The target was a bacterial CdiA-CT RNase A domain-containing protein from Acidobacteriota.

Target sequence: MGRSDGELRERLARERNISAASTWTDRNTAENTVGEALHANRARIESWQARGYPRPNLALHFDAGRVIGRSMMHGESQSSPCTRSVIVLKADGAADFHVLTTYPEGRD

Starting minibinder: SELDRIRKKYPDQYDAGIKVAQEEFDDPDIVAVEGKKVIPSASLPVLKFKLRSKKTGKKYRAWVFPNLNAVDVQPDNN

Predicted structure:
């Protein structure tokens, strides 16, 4: 949350196999963006839950329309702003789910 | 091609991405035309496919997360 370009660069050096290192602007931005994504995709989430269990988890792409984080790829001198994010949901039963992972979406 | 390497290494995920797209858009003629593997900031691989309907020419994209058993398919309107 709120990592500097130096911290992103250090992560890329340490984790050579990732395509990009990204960071949310802050925790509040991350939580608000996930909430907005779930709301915006309510119909899709309900359709996914109605199909029952032997199906893949649901991945959502959400564009907040504002800067919500930053991302840096290998070889870049500075990070770039992100407005998009990925949210992956896992079903917990017929009507429940939880967020497995979420991150700002870079150009990778 | 990278698509060929992905199909060879991740055959079930390749098939899942196409099948979900065909079911979601009710089009059995949707096929994969490009593929790319990335490992984003979450440190888990994502298989990114570009798909196209052989019937309509419509474009789609499918993201398959092998370690999370997750798929997202959307129209690719560009």
């Amino acid at each position: 949350m709120g990592r500097s370009d130096g911290e992103l660069r250090e992560r890329l050096a340490r984790e050579r196999n990732i395509s990009a290192a990204s960071t949310w602007t802050d925790r509040n931005t991350a939580e608000n963006t996930v909430g907005e994504a779930l709301h915006a995709n309510r119909a899709r989430i309900e359709s996914w839950q109605a199909r029952g269990y032997p199906r893949p988890n649901l991945a959502l792409h959400f564009d907040a329309g504002r800067v919500i984080g930053r991302s840096m790829m290998h070889g870049e001198s500075q990070s770039s702003p992100c407005t998009r994010s990925v949210i992956v949901l896992k079903a917990d039963g017929a009507a429940d789910f939880h967020v497995l992972t979420t991150y700002p979406e870079g150009r990778d | 091609s990278e698509l060929d390497r992905i199909r060879k290494k991740y055959p079930d995920q390749y098939d899942a991405g196409i099948k979900v797209a065909q079911e979601e858009f009710d089009d059995p003629d949707i096929v994969a035309v490009e593929g790319k593997k990335v490992i984003p900031s979450a440190s888990l691989p994502v298989l990114k496919f570009k798909l196209r309907s052989k019937k309509t020419g419509k474009k789609y994209r499918a993201w398959v997360f092998p370690n999370l058993n997750a798929v997202d398919v959307q129209p690719d309107n560009n």

All structures and effects on binding described here were computed predictions, not measurements.

After F65W, A70L, V71I and D72Q, the modelled interface was plausibly less stable than that of the starting design. In the binder, Phe65 of strand 3 had packed on target Ala59, Val86 and Val88, while strand 4 residues Ala70 and Val71 had met target Asn57. Binder Asp72 had formed a salt bridge with target Arg44 and a hydrogen bond with target His61. The mutant could not be placed reliably. Lost charge or added bulk may have been responsible, and the starting design remained the current lead.

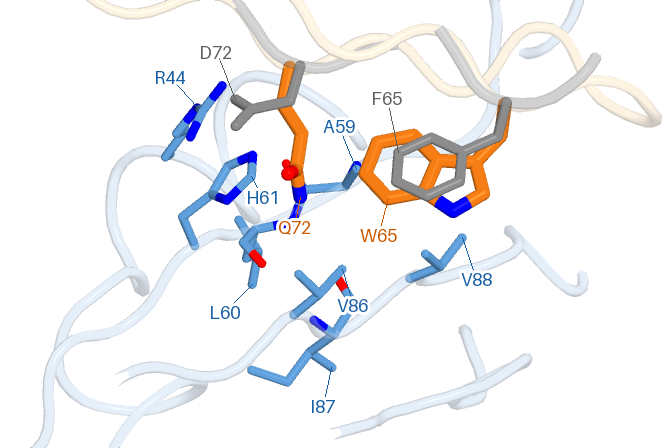
F65W and D72Q overlaid on the earlier pose, with old side chains in gray, new ones in orange and target residues, including Arg44, Ala59 and His61, in blue. In every panel, a dashed line is a polar contact in that particular model; the text follows the consensus of the predictions, so the two can differ.

V71I alone appeared inconsequential for predicted binding. Binder Val71 had paired its backbone with that of target Asn57, whereas isoleucine only grazed target Asn57, Leu58 and Ala59. Binder Phe65 also lost contact with target Val88. The site seemed to tolerate either branched hydrophobic residue, and the lead was unchanged.

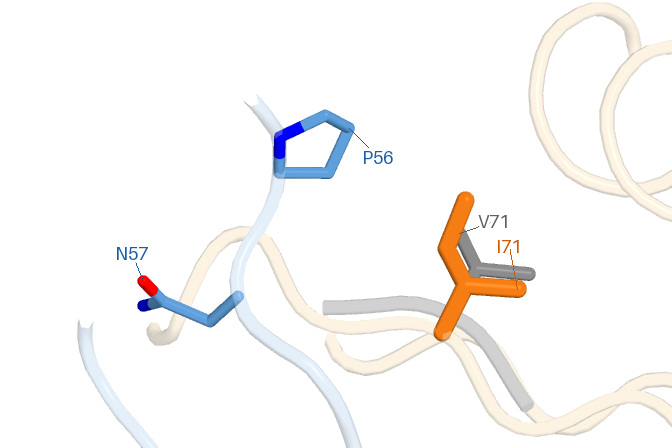
V71I with target Pro56 and Asn57.

For V20I, S41T, F65S and L68M, the prediction was that binding went down. Binder Val20, in helix 2, had only brushed target Pro56, but the loop residue Ser41 had hydrogen-bonded to target Arg11, Ala20 and Ser22. Binder Phe65 and Leu68 had covered a hydrophobic patch around target Val88. No dependable pose emerged, and the mutant was dropped. Removing the aromatic ring could have exposed that patch, although no mutation was isolated.

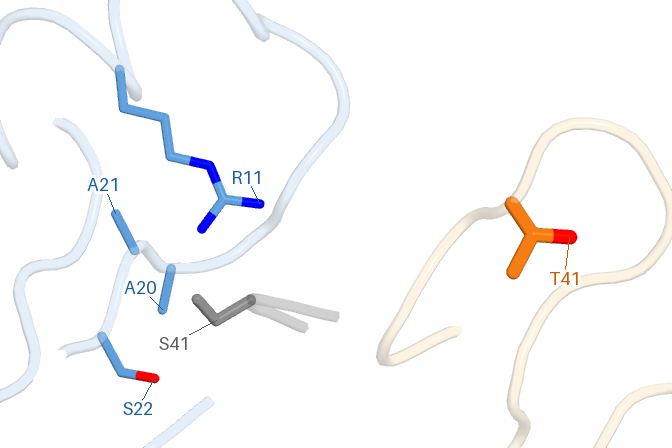
S41T overlaid on the earlier pose, with target Arg11, Ala20, Ala21 and Ser22.

With Q22R, P40N, R52I and V71I in place, the binder was predicted to outbind the current lead. Binder positions 22 (helix 2) and 52 (strand 2) made no persistent target contact before or after. In strand 1, Pro40 had packed on target Tyr103, and asparagine added a hydrogen bond to it. Binder Ile71 now packed on target Pro56 and paired its backbone with target Asn57 and Ala59. Since V71I alone had been neutral, the gain probably involved the other mutations, but it could not be assigned to one. All four were carried forward.

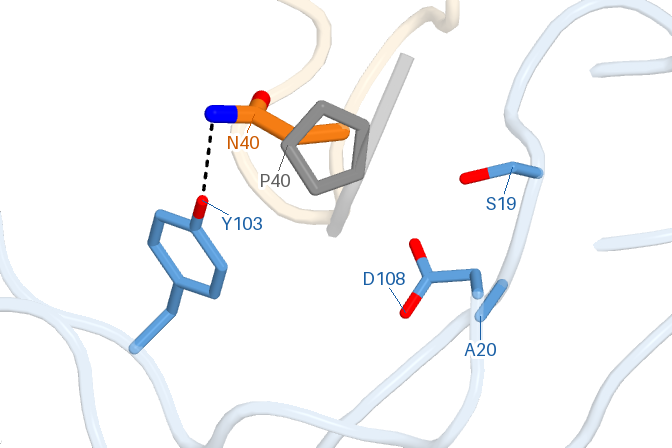
P40N with target Ser19, Ala20, Tyr103 and Asp108.

Relative to the current lead, the binder carrying E24D, V38I, I39L and A70L showed a large loss of predicted affinity. Binder Glu24, in helix 2, had formed a salt bridge with target Arg51. In strand 1, Val38 had packed on target Ser19, and Ile39 had packed on target Asn17 and Ile18 while pairing with the Ser19 backbone. Binder Ala70 had rested on target Asn57. The mutant's placement was uncertain, and it was discarded. These chemically conservative changes may have disturbed a close fit or shortened the acid's reach.

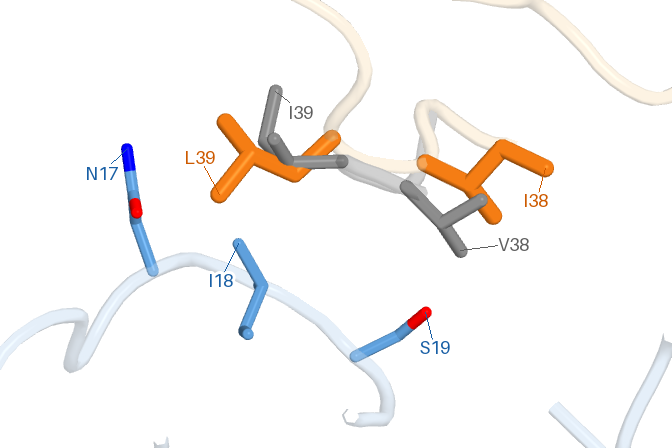
I39L and V38I overlaid on the earlier pose, with target Asn17, Ile18 and Ser19.

When N40I, S41W, K48R and Q74T were combined, predicted binding suffered greatly. Binder Asn40 had hydrogen-bonded to target Tyr103, and Ser41 to target Arg11 and Ser22. Binder Lys48, in strand 2, had reached the backbone of target Asp108, and Gln74, in strand 4, had packed on target His61. No credible complex was obtained, and the lead stood. Isoleucine has no polar side-chain group and tryptophan is far larger than serine, so either could have disrupted the contacts around positions 40 and 41.

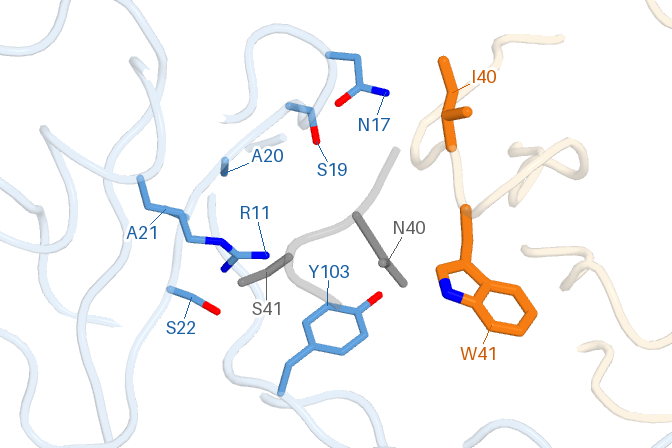
S41W and N40I overlaid on the earlier pose, with target Arg11, Ser19, Ser22 and Tyr103.

After N40D, the modelled interface was plausibly much more stable. Like asparagine, binder Asp40 packed on and hydrogen-bonded to target Tyr103, but its carboxylate may have been a better acceptor for the tyrosine hydroxyl. Binder Ala42 and Leu44 now also packed on that ring. Binder Ser41 exchanged bonds to target Arg11 and Ser22 for one to the backbone of target Pro104, while keeping its own backbone bond to Arg11. The segment thus seemed to settle around the tyrosine, and this mutant became the current lead.

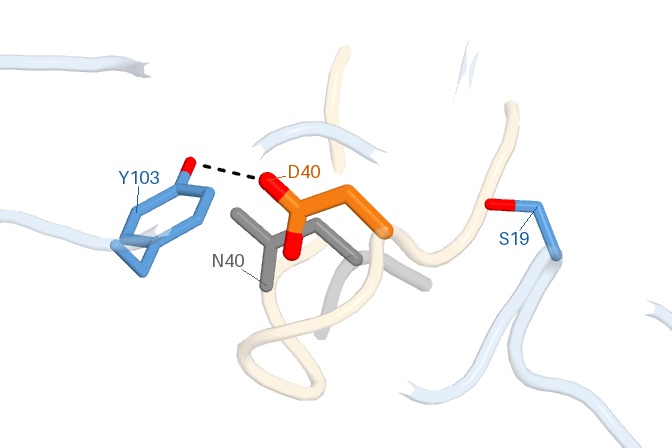
N40D with target Ser19 and Tyr103.

Together, S43D, L44K, N69H and Q74E appeared highly detrimental to predicted binding. In strand 2, binder Ser43 had hydrogen-bonded to target Arg11 and Glu15, and Leu44 had packed on target Tyr103. In strand 4, Asn69 had paired with the backbone of target Asn57, while Gln74 had been peripheral. The mutant had no well-defined pose and was not retained. An acid beside target Glu15 and a charge in place of the leucine were both possible causes.

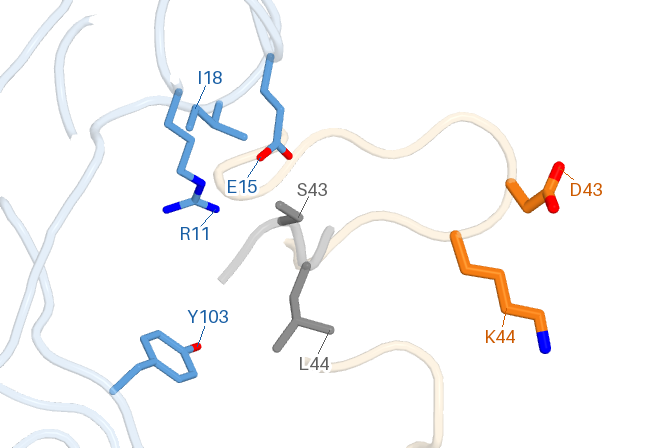
S43D and L44K overlaid on the earlier pose, with target Arg11, Glu15, Ile18 and Tyr103.

For L44I, predicted binding was flat. Isoleucine packed on target Tyr103 as binder Leu44 had, although binder Leu68 lost contact with target Val88. The ring apparently accepted either aliphatic shape, and leucine was kept.

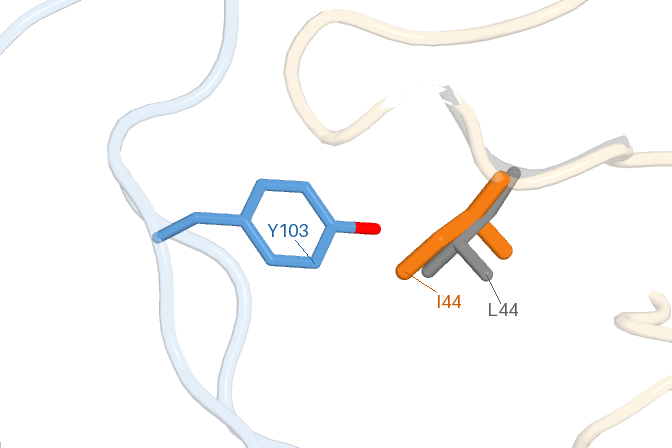
L44I with target Tyr103.

With I71E in place, the binder was predicted to underperform the current lead by a wide margin. Binder Ile71 had packed on target Pro56 and joined strand 4 to the target backbone at Asn57 and Ala59. The glutamate mutant could not be docked with certainty and was set aside. A partly buried charge, together with a lower preference for strand conformation, probably undermined the pairing.

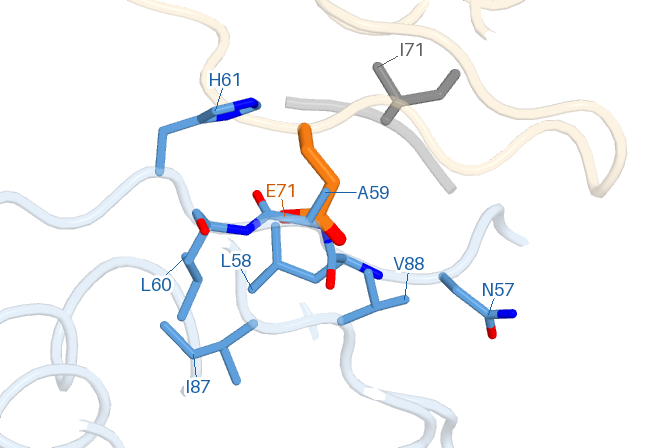
I71E overlaid on the earlier pose, with target Asn57, Leu58, Ala59 and Val88.

Compared with the current lead, the binder carrying L68S showed a large drop in computed affinity. From the loop before strand 4, binder Leu68 had packed on target Val88 and Leu100 and hydrogen-bonded through its backbone to target Asn57. The mutant's binding mode was unresolved. A short polar side chain presumably could not cover this hydrophobic patch, and leucine was retained.

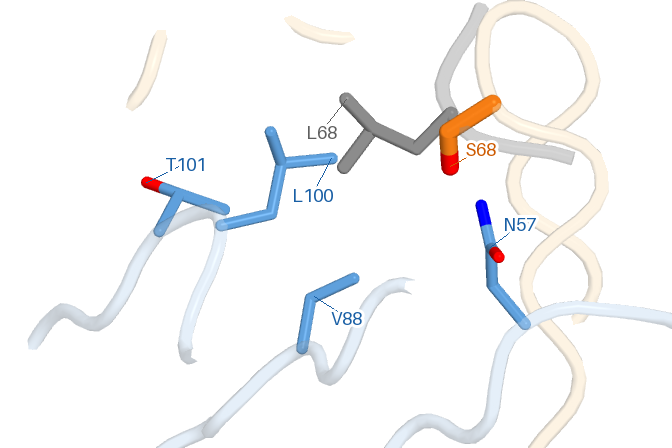
L68S with target Asn57, Val88, Leu100 and Thr101.

In the case of Q74L, predicted binding was essentially unaffected. Binder Gln74 had only skimmed target Arg44 and His61. Leucine packed on that arginine, while binder Leu68 lost contact with target Leu100. This end of strand 4 seemed to accept polar or nonpolar residues, and the lead did not change.

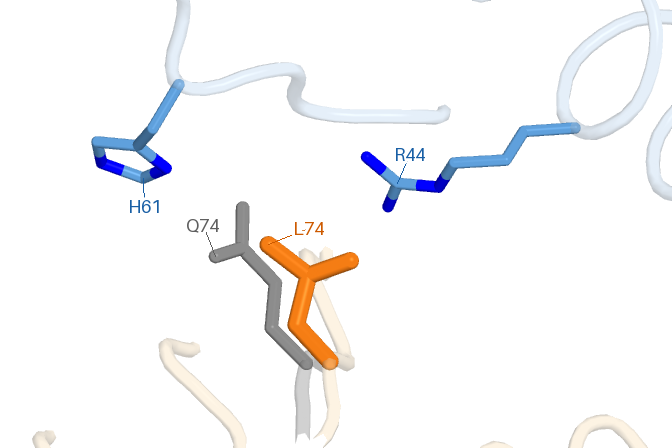
Q74L with target Arg44 and His61.

After V73T, the modelled interface was plausibly more stable. Binder Val73, in strand 4, had made only marginal contact with target Arg44, whereas Thr73 hydrogen-bonded to it through its backbone. Threonine keeps the branched shape that suits a strand and may have been more comfortable beside a charged group. Valine had made the same backbone bond in the starting design, however, so the contacts explained the gain only in part. V73T was carried forward.

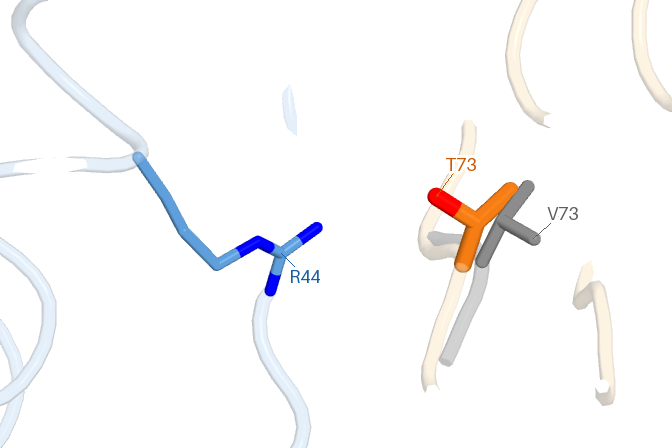
V73T with target Arg44.

S41Y appeared strongly detrimental to predicted binding. Binder Ser41 had hydrogen-bonded to the backbone of target Pro104. Tyrosine lost that bond, kept the backbone bond to target Arg11, and packed on target Ser19, Ala20, Ser22, Ser71, Tyr103 and Glu105. The broader contact did not compensate, suggesting that this polar site suited a small hydroxyl residue better than a large ring. Serine was kept.

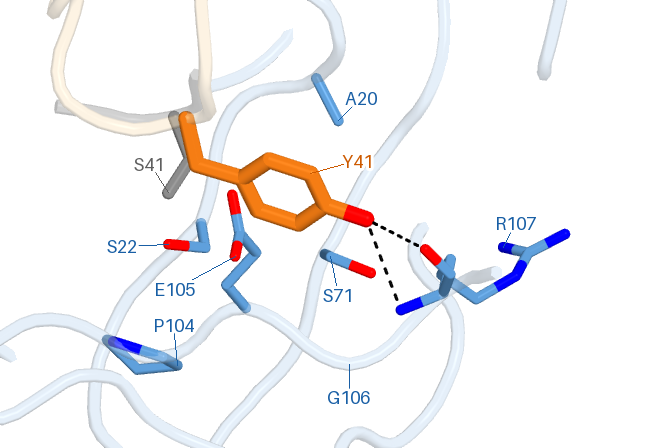
S41Y with target Ala20, Ser22, Ser71, Pro104 and Glu105.

For L68G, the prediction was that binding fell sharply. Binder Leu68 had packed on target Val88 and bonded through its backbone to target Asn57, and the glycine mutant gave no trustworthy pose. As with serine, the loss of hydrophobic bulk was the likely cause, perhaps compounded by a more flexible loop. The mutation was not adopted.

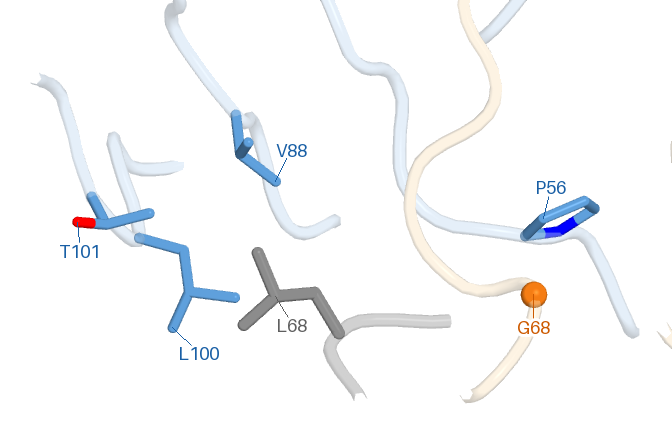
L68G overlaid on the earlier pose, with target Pro56, Val88, Leu100 and Thr101.

With E24A, I39M, D40A and F65R in place, the binder was predicted to fall far short of the current lead. Binder Glu24 had formed salt bridges with target Arg44 and Arg51, and Ile39 had lain along target Asn17 to Ser19. Binder Asp40 had bonded to target Tyr103, and Phe65 had packed on target Ala59 and His61. The mutant could not be positioned reliably and was dropped. It removed acids from both ends of the interface and put a charge on a packing surface, so several causes were possible.

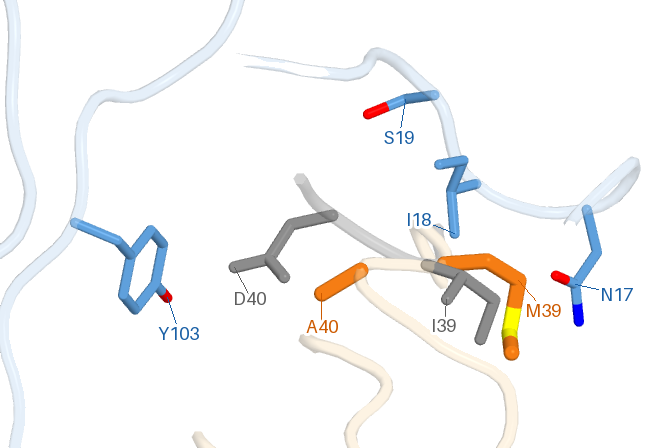
I39M and D40A overlaid on the earlier pose, with target Asn17, Ile18, Ser19 and Tyr103.

Against the current lead, the binder carrying E23H, E24K, I39N and S43H showed a large loss of expected affinity. Binder Glu23, in helix 2, had been at the fringe of target Arg51. The lead's Glu24 salt bridges, Ile39 packing and Ser43 hydrogen bonds could not be assessed in the mutant, whose pose was uncertain. Binder Lys24 may have been repelled by target Arg44 and Arg51, and Asn39 offered little hydrophobic surface to target Ile18. None of these mutations was kept.

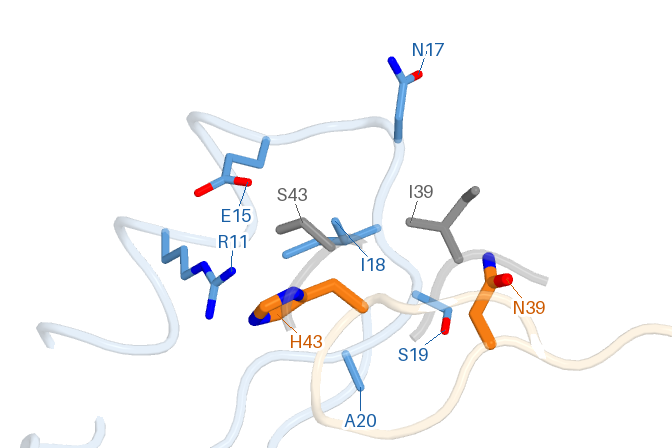
I39N and S43H with target Arg11, Glu15, Asn17, Ile18 and Ser19.

When D40N, L44N, N69D and I71A were combined, predicted binding suffered severely. Binder Asn40 still engaged target Tyr103, but Asn44 lost the leucine's packing on it, and Ser41 returned to its earlier bonds with target Arg11 and Ser22. Binder Asp69 preserved the contacts with target Pro56 and Asn57, whereas Ala71 lost both its packing and its backbone pairing. Reversing the favorable N40D probably contributed, as may the weakened hydrophobic contacts. The lead was retained.

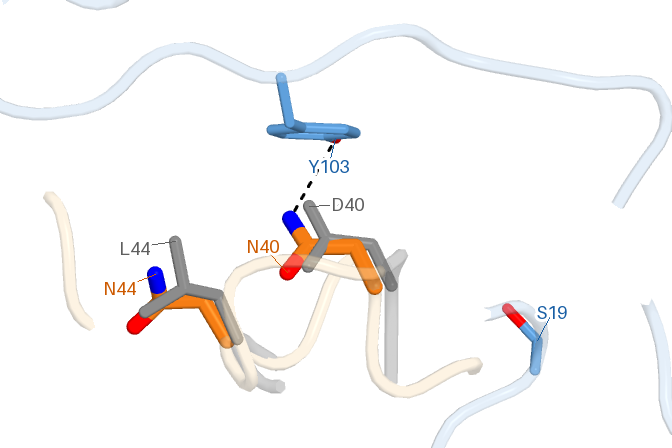
D40N and L44N with target Ser19 and Tyr103.

After S43K, the modelled interface was plausibly as stable as before. Binder Ser43 had hydrogen-bonded to target Arg11 and Glu15, while lysine instead packed on target Ile18, and binder Asp72 lost its packing on target His61. The serine's bonds thus seemed replaceable, perhaps by the aliphatic part of the lysine. The mutation was not carried forward.

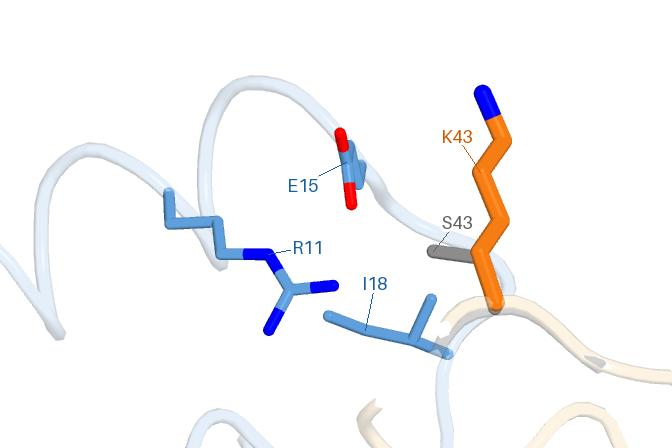
S43K with target Arg11, Glu15 and Ile18.

The best design overall carried Q22R, P40D, R52I, V71I and V73T. Its interface was modelled with confidence, and it was predicted to bind far better than the starting design.

Final sequence: SELDRIRKKYPDQYDAGIKVAREEFDDPDIVAVEGKKVIDSASLPVLKFKLISKKTGKKYRAWVFPNLNAIDTQPDNN

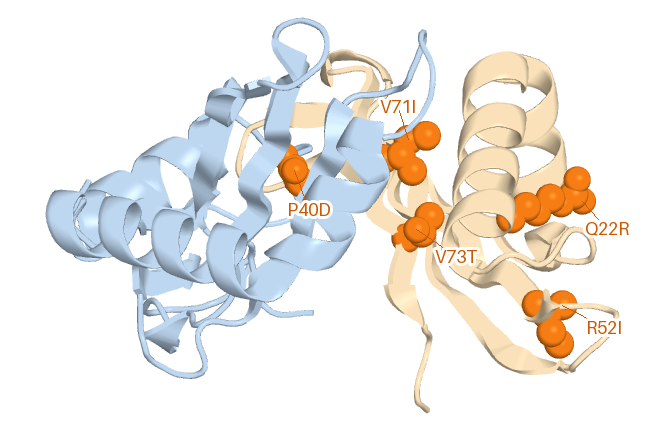
The final complex, with the target in pale blue, the binder in pale orange and side chains that differ from the start as orange spheres.

The predictions favored a binder that gripped two regions of the target. At the first, binder Ile39 paired with the backbone of target Ser19, and an aspartate at binder position 40 bonded to target Tyr103, with Ala42 and an aliphatic residue at 44 packed on the ring. Position 41 favored serine over a bulky aromatic. At the second, binder strand 4 paired with target Asn57 and Ala59, favoring a branched hydrophobic residue at 71 and threonine at 73, while binder Leu68 covered target Val88.

Binder Trp63 and Phe65 packed near target His61, and binder Glu24 and Asp72 complemented target Arg44 and, for Glu24, Arg51, although none of these was tested alone. Binder positions 43 and 74 tolerated lysine and leucine, respectively. The clearest predicted liabilities were tyrosine at 41, an acid at 71 and a very small residue at 68.